Mutations in an antibody Fv against a Gloeobacterales KH domain-containing protein

The surface that the binder covered on this KH domain-containing protein from Gloeobacterales combined exposed strands with neighbouring loops and short helical stretches, several of them acidic. All structures and binding effects described here were inferred by computation, and none was observed.

Target sequence: MVVNPDSVRPDYRQLTIFLVKPLLDSPEQLVVSSETTLGGRRIRLRIAFDGEDKGRVFGRGGRTINAIRALVECAGRAAEQDVNLEVYE

Starting Fv: VH: QVQLVQSGSEVKKPGASVTVSCKASGYISTYYLIHWVRQAPGQGLEWIGWIGIGMPAENYGQKFEDRVSMTRETSISTAYMELRSLRSDDTAVYYCLTFKSKRRQKKTYWGQGTLVTVSS VL: DIQMTQSPSTLSASVGDRVTITCRASQTIDDFVAWYQQKPGKAPNILIYKGSKLANGVPARFSGGGSGTEFTLTISGLQPDDFATYYCQQLVTEPKTFGQGTKVEIK

Numbering runs sequentially along each chain, without an antibody scheme. H: and L: mark the binder's heavy and light chains, and unprefixed residues belong to the target. Each step was made on, and compared with, the best design so far, called the reference.

The first step combined H: methionine 55 to leucine, in CDR-H2, with L: phenylalanine 32 to aspartate, in CDR-L1. The methionine had rested on Val31, Ala48 and Tyr88, the phenylalanine on Lys21 and Pro27. Predicted affinity increased, and this variant became the reference. H:Leu55 kept Val31 and Tyr88, while L:Asp32 kept Pro27 but sat near the like charge of Glu28. L:Asp30 gained a salt bridge to Lys21, which may have helped, though neither mutation could be credited alone.

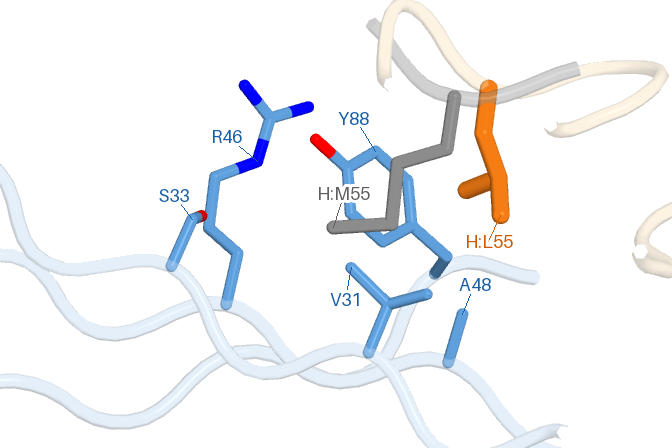
H: methionine 55 to leucine near Val31, Ala48 and Tyr88, with the old side chain gray, the new one orange and target residues blue. Throughout, dashed lines are the polar contacts of just the one model drawn; the discussion ignores those that don't recur across predictions.

Next came H: proline 56 to leucine, at a CDR-H2 residue that only grazed Tyr88. The complex was predicted to form far less readily, and no reliable placement emerged. Proline restricts the backbone, so it may have mattered more for loop shape than for contact.

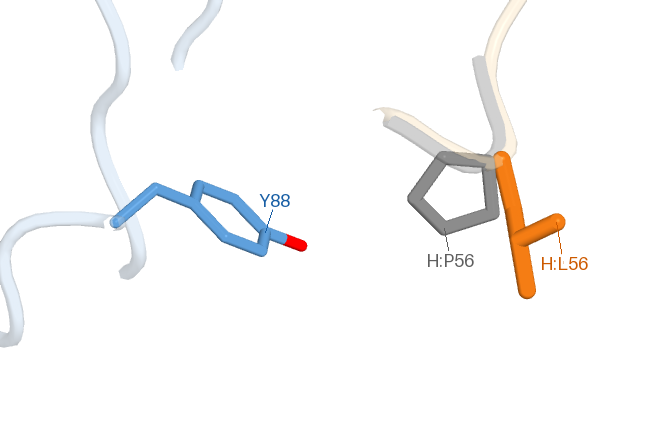
H: proline 56 to leucine beside Tyr88, laid onto the reference pose.

L: aspartate 30 to phenylalanine replaced the CDR-L1 residue that paired with Lys21. A large impairment of binding was computed, with the binder's position left uncertain. An aromatic ring cannot form a salt bridge, which probably contributed.

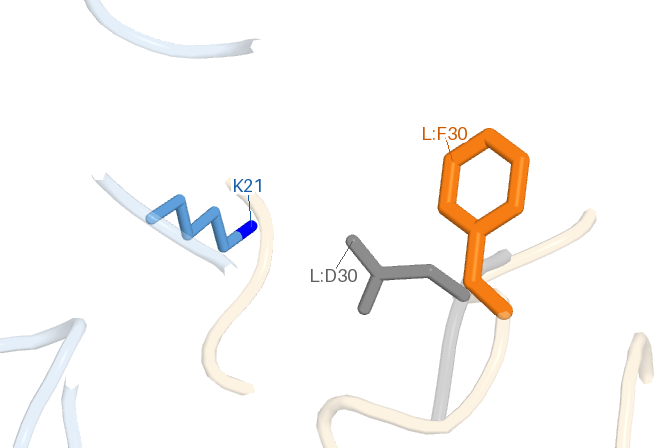
L: aspartate 30 to phenylalanine beside Lys21, laid onto the reference pose.

H: serine 29 to threonine, at a CDR-H1 position with no lasting target contact, came with L: leucine 91 to lysine, where CDR-L3 lay against Glu28. Predicted affinity fell sharply, and the model could not place the binder with confidence. Lysine might seem a natural partner for glutamate, but burying its charge may have been costly. The two effects were not separated.

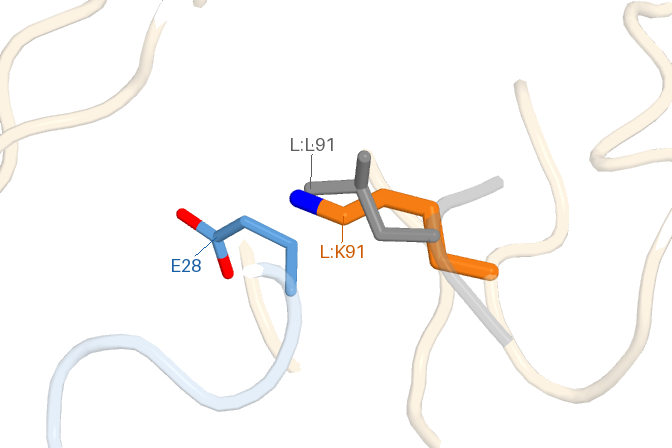
L: leucine 91 to lysine beside Glu28.

H: tyrosine 31 to methionine altered a CDR-H1 residue that rested on Ala48. The complex was expected to form less readily. Methionine touched both Ala48 and Tyr88, while L:Tyr49 lost contact with Asp25. A rigid ring may have suited this surface better than a flexible chain, although the local contacts did not explain the decline.

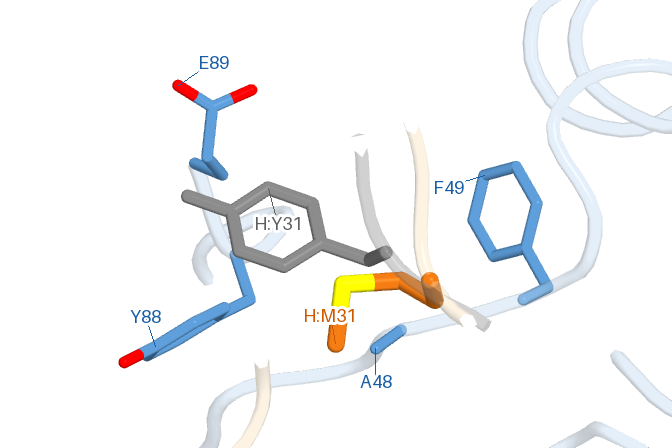
H: tyrosine 31 to methionine near Ala48, Phe49, Tyr88 and Glu89.

H: arginine 104 to glutamate reversed a charge in CDR-H3, where the arginine had leaned on the similarly charged Arg56. Modelled binding was severely impaired, and no dependable pose was found. Glutamate could in principle pair with Arg56, but nearby Glu52 and Asp53 may have repelled it.

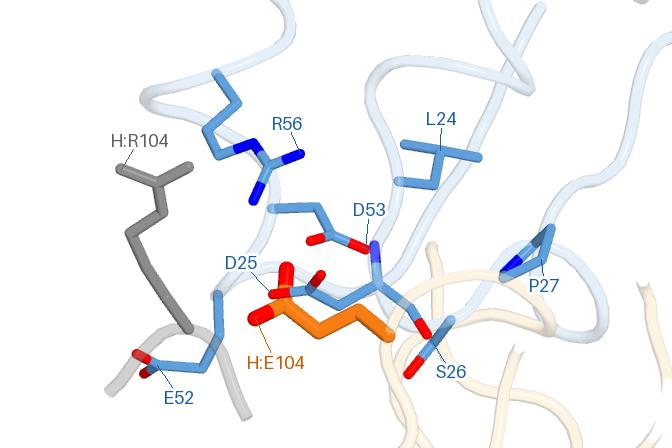
H: arginine 104 to glutamate near Glu52, Asp53 and Arg56, laid onto the reference pose.

H: glycine 52 to histidine added a side chain at a CDR-H2 position that had made no consistent contact. Predicted affinity rose, and the mutation was carried forward. The ring settled against Val31, Ala48 and Tyr88, apparently filling vacant space over this largely nonpolar patch. The pose shifted: H:Leu55 traded Val31 for Arg46, H:Phe99 left Glu28 and Gln29, and H:Arg103 and H:Arg104 gained backbone hydrogen bonds with Glu52.

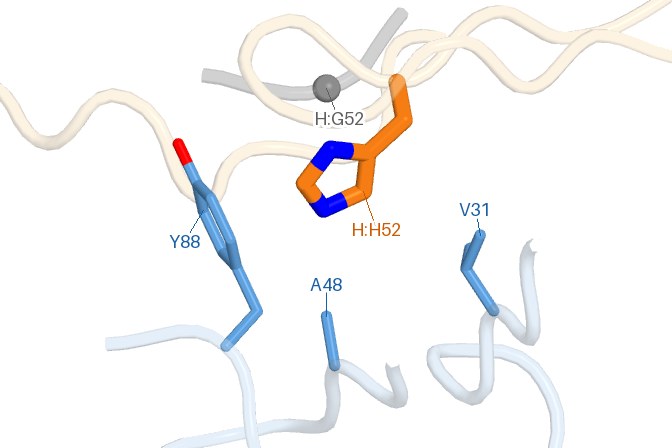
H: glycine 52 to histidine with Val31, Ala48 and Tyr88.

H: proline 56 to glutamate was paired with L: valine 92 to tryptophan. The proline now brushed Ser33 and Arg46, and the CDR-L3 valine shared a backbone hydrogen bond with Lys21. The complex was computed to form much less readily, with no trustworthy arrangement. A loosened CDR-H2, crowding by tryptophan, or both could have been responsible.

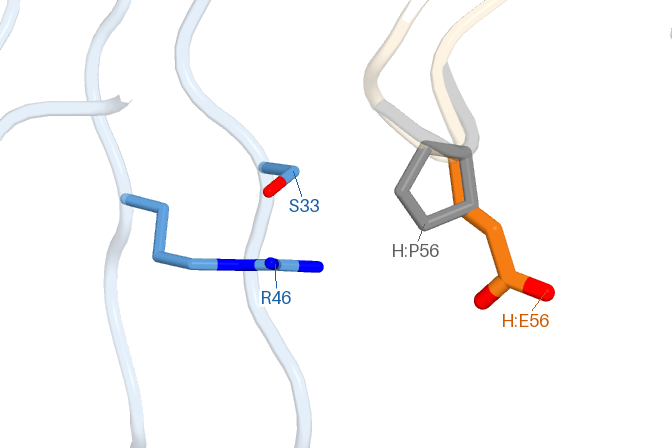
H: proline 56 to glutamate near Ser33 and Arg46.

The following step joined H: glycine 54 to glutamate with H: proline 56 to isoleucine. These residues had only slight contacts, the glycine with Tyr88 and the proline with Ser33 and Arg46. A major loss of binding was predicted, again without a settled pose. Glycine permits unusual backbone angles and proline limits them, so replacing both may have distorted the loop.

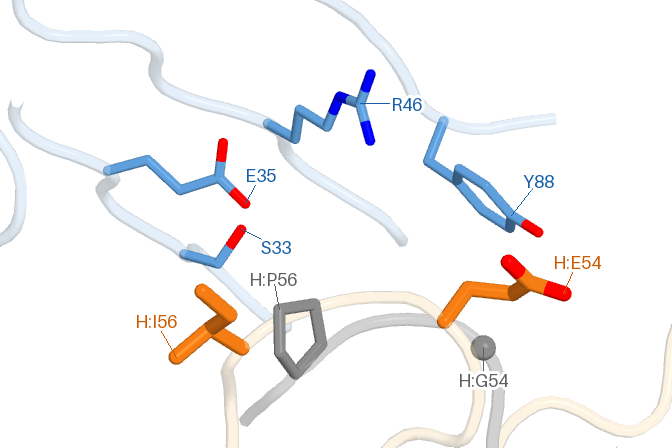
H: glycine 54 to glutamate and H: proline 56 to isoleucine near Ser33, Glu35, Arg46 and Tyr88.

H: leucine 55 to asparagine changed the side chain lying against Arg46 and Tyr88. Computed affinity dropped steeply, and the binder's placement became unreliable. Asparagine is close to leucine in size but polar, which suggested that this site favoured nonpolar contact with the tyrosine ring and the arginine's carbon chain.

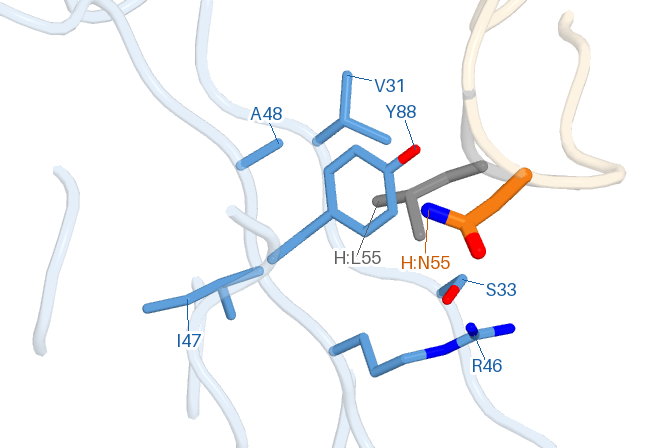
H: leucine 55 to asparagine near Val31, Arg46 and Tyr88, laid onto the reference pose.

H: arginine 104 to glycine removed the side chain near Arg56, at a residue that also made a backbone hydrogen bond with Glu52. The complex was predicted to form more readily, and this became the reference. The Glu52 bond survived and the like-charge pairing disappeared, although H:Ser101 lost a hydrogen bond to Ser26. Taken with the glutamate result, this suggested that either charge was awkward among the mixed charges here.

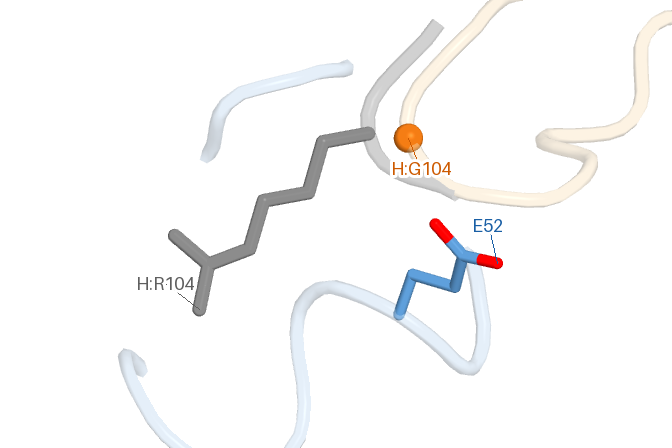
H: arginine 104 to glycine beside Glu52.

L: lysine 53 to asparagine altered the CDR-L2 residue that formed a salt bridge with Asp25. Binding was predicted to weaken. The asparagine found no regular partner, and although H:Ser101 regained Ser26, that seemingly did not repay the lost charge pair.

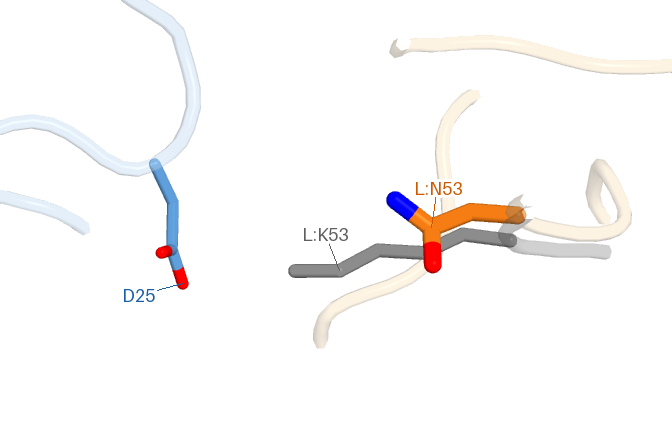
L: lysine 53 to asparagine beside Asp25.

L: lysine 53 to methionine put a long, neutral side chain in place of the same Asp25 partner. Predicted affinity decreased greatly. Methionine made no lasting contact, and CDR-H3 lost hydrogen bonds to Asp50 and Glu52. Both replacements pointed to a need for the positive charge, which length alone did not meet.

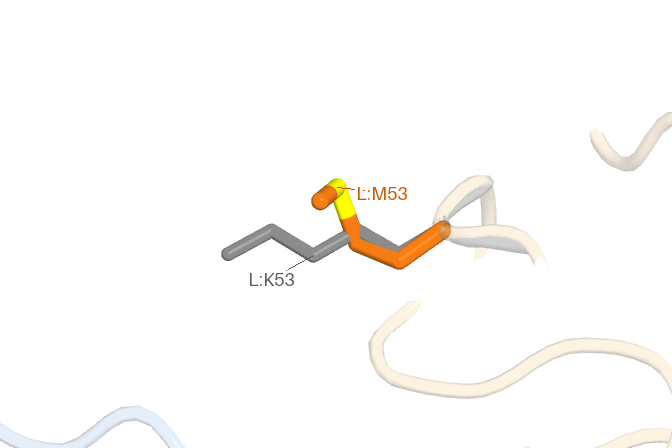
L: lysine 53 to methionine, with the old binder laid onto the new pose and no target residue close enough to draw.

H: serine 101 to arginine came with L: aspartate 32 to tyrosine. The CDR-H3 serine had hydrogen-bonded to Asp50 and touched Glu52, while the aspartate lay near Glu28. The complex was expected to form less readily. Yet arginine made salt bridges with Asp25, Asp50, Glu52 and Asp53, and tyrosine met Pro27 with no charge conflict. These contacts did not explain the result, though exposed salt bridges often give little net gain, and the serine's hydrogen bonds were gone.

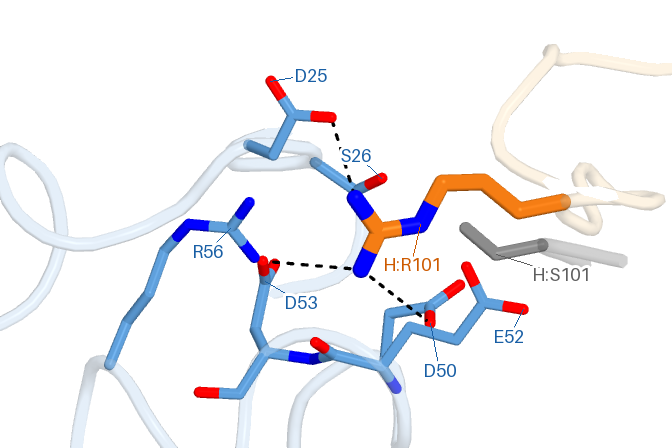
H: serine 101 to arginine among Asp25, Asp50, Glu52 and Asp53.

H: glycine 54 to lysine was tried alone, where CDR-H2 skimmed Tyr88. Computed binding suffered badly. Lysine engaged nothing consistently, H:Leu55 left Arg46, and CDR-H3 lost hydrogen bonds to Asp50 and Glu52, despite new contacts with Glu28 and Gln29. The loop probably depended on glycine's small size or backbone freedom.

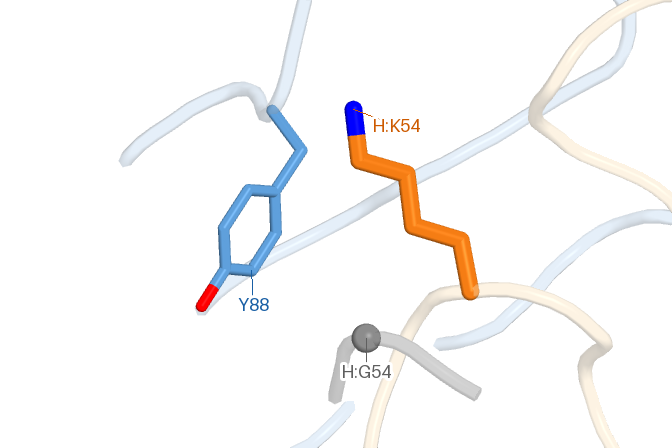
H: glycine 54 to lysine beside Tyr88.

H: lysine 102 to tyrosine, at a CDR-H3 residue in faint contact with Glu52, accompanied L: leucine 91 to asparagine, against Glu28. Predicted affinity was much lower. The tyrosine had no stable partner, while asparagine hydrogen-bonded with Glu28 and, through backbone, with Lys21. The pose shifted, gaining contact at Glu28 but losing interactions with Arg46, Asp50 and Glu52. That trade may have been unfavourable, though neither mutation was isolated.

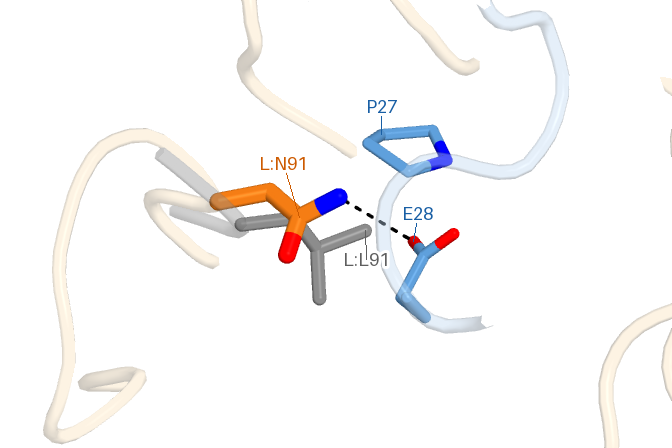
L: leucine 91 to asparagine near Pro27 and Glu28, with the old binder laid onto the new pose.

H: threonine 30 to serine, in CDR-H1, was combined with H: glycine 54 to lysine. Both original residues had lightly touched Tyr88. The complex was predicted to form far less readily. Neither replacement held a contact, and interactions with Arg46, Asp50 and Glu52 were again lost. The lysine had done much the same alone, so it was the likelier cause.

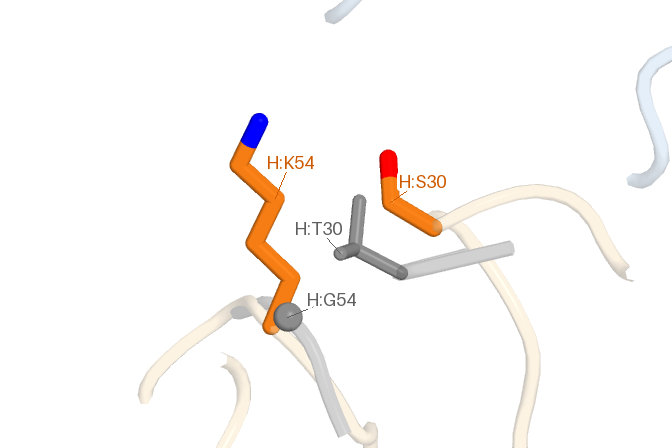
H: threonine 30 to serine and H: glycine 54 to lysine, with the old binder laid onto the new pose and no target residue close enough to draw.

H: leucine 55 to tyrosine enlarged the side chain against Arg46 and Tyr88. A large impairment of binding was predicted. Tyrosine kept both partners, reached Val31 and hydrogen-bonded to Ser33, but H:Ser101 lost its hold on Asp50 and Glu52. The bulkier ring may have tipped the binder, improving local contact at the expense of CDR-H3.

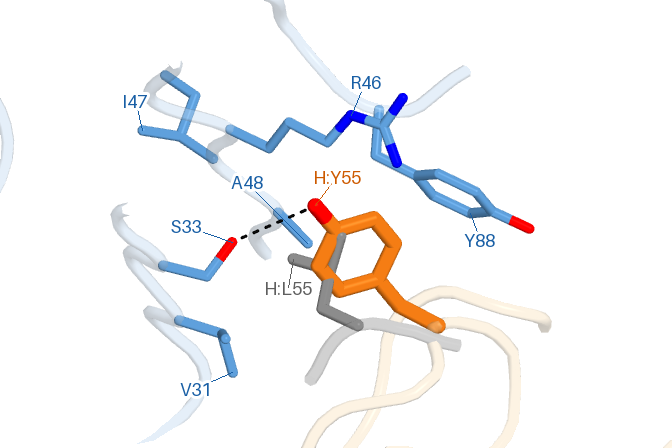
H: leucine 55 to tyrosine near Val31, Ser33, Arg46 and Tyr88.

The best design overall carried H: glycine 52 to histidine, H: methionine 55 to leucine, H: arginine 104 to glycine and L: phenylalanine 32 to aspartate. Its predicted binding was far better than that of the starting Fv, with moderate confidence in the modelled interface.

Final Fv: VH: QVQLVQSGSEVKKPGASVTVSCKASGYISTYYLIHWVRQAPGQGLEWIGWIHIGLPAENYGQKFEDRVSMTRETSISTAYMELRSLRSDDTAVYYCLTFKSKRGQKKTYWGQGTLVTVSS VL: DIQMTQSPSTLSASVGDRVTITCRASQTIDDDVAWYQQKPGKAPNILIYKGSKLANGVPARFSGGGSGTEFTLTISGLQPDDFATYYCQQLVTEPKTFGQGTKVEIK

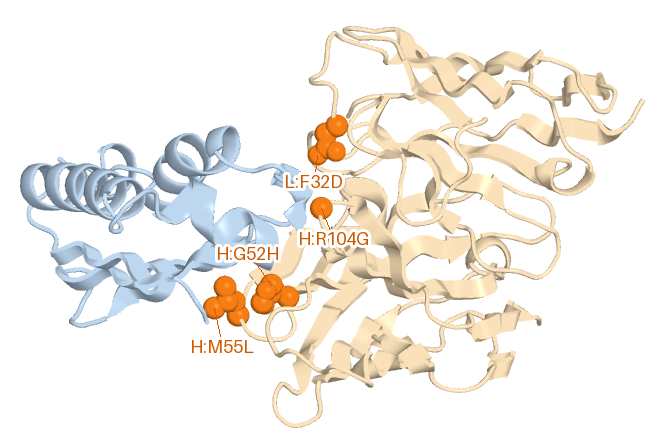
The final complex, with the target pale blue, the binder pale orange and side chains that differ from the start as orange spheres.

On the patch around Val31, Ala48 and Tyr88, the predictions favoured a histidine ring at H:52, tyrosine at H:31 and a medium-sized nonpolar side chain at H:55, with H:Leu33 and H:Trp50 also covering Val31. They favoured keeping H:Gly54 and H:Pro56, probably for loop shape. At Asp50 and Glu52, the preferred design used the small, polar H:Ser101 and backbone hydrogen bonds from H:Arg103 and H:Gly104. Positive charges served the other acidic sites, L:Lys53 at Asp25 and H:Lys106 at Glu28, while L:Leu91 lay against Glu28 and L:Val92 bonded with Lys21 through backbone. L:Asp30 also appeared worth keeping, although its salt bridge was not evident in the final model.

The predictions argued against either charge at H:104, a neutral residue at L:53, and a polar or bulky one at H:55. Added local contacts were a poor guide on their own, and variants that gained them while loosening the hold of CDR-H3 on Asp50 and Glu52 were consistently predicted to bind worse.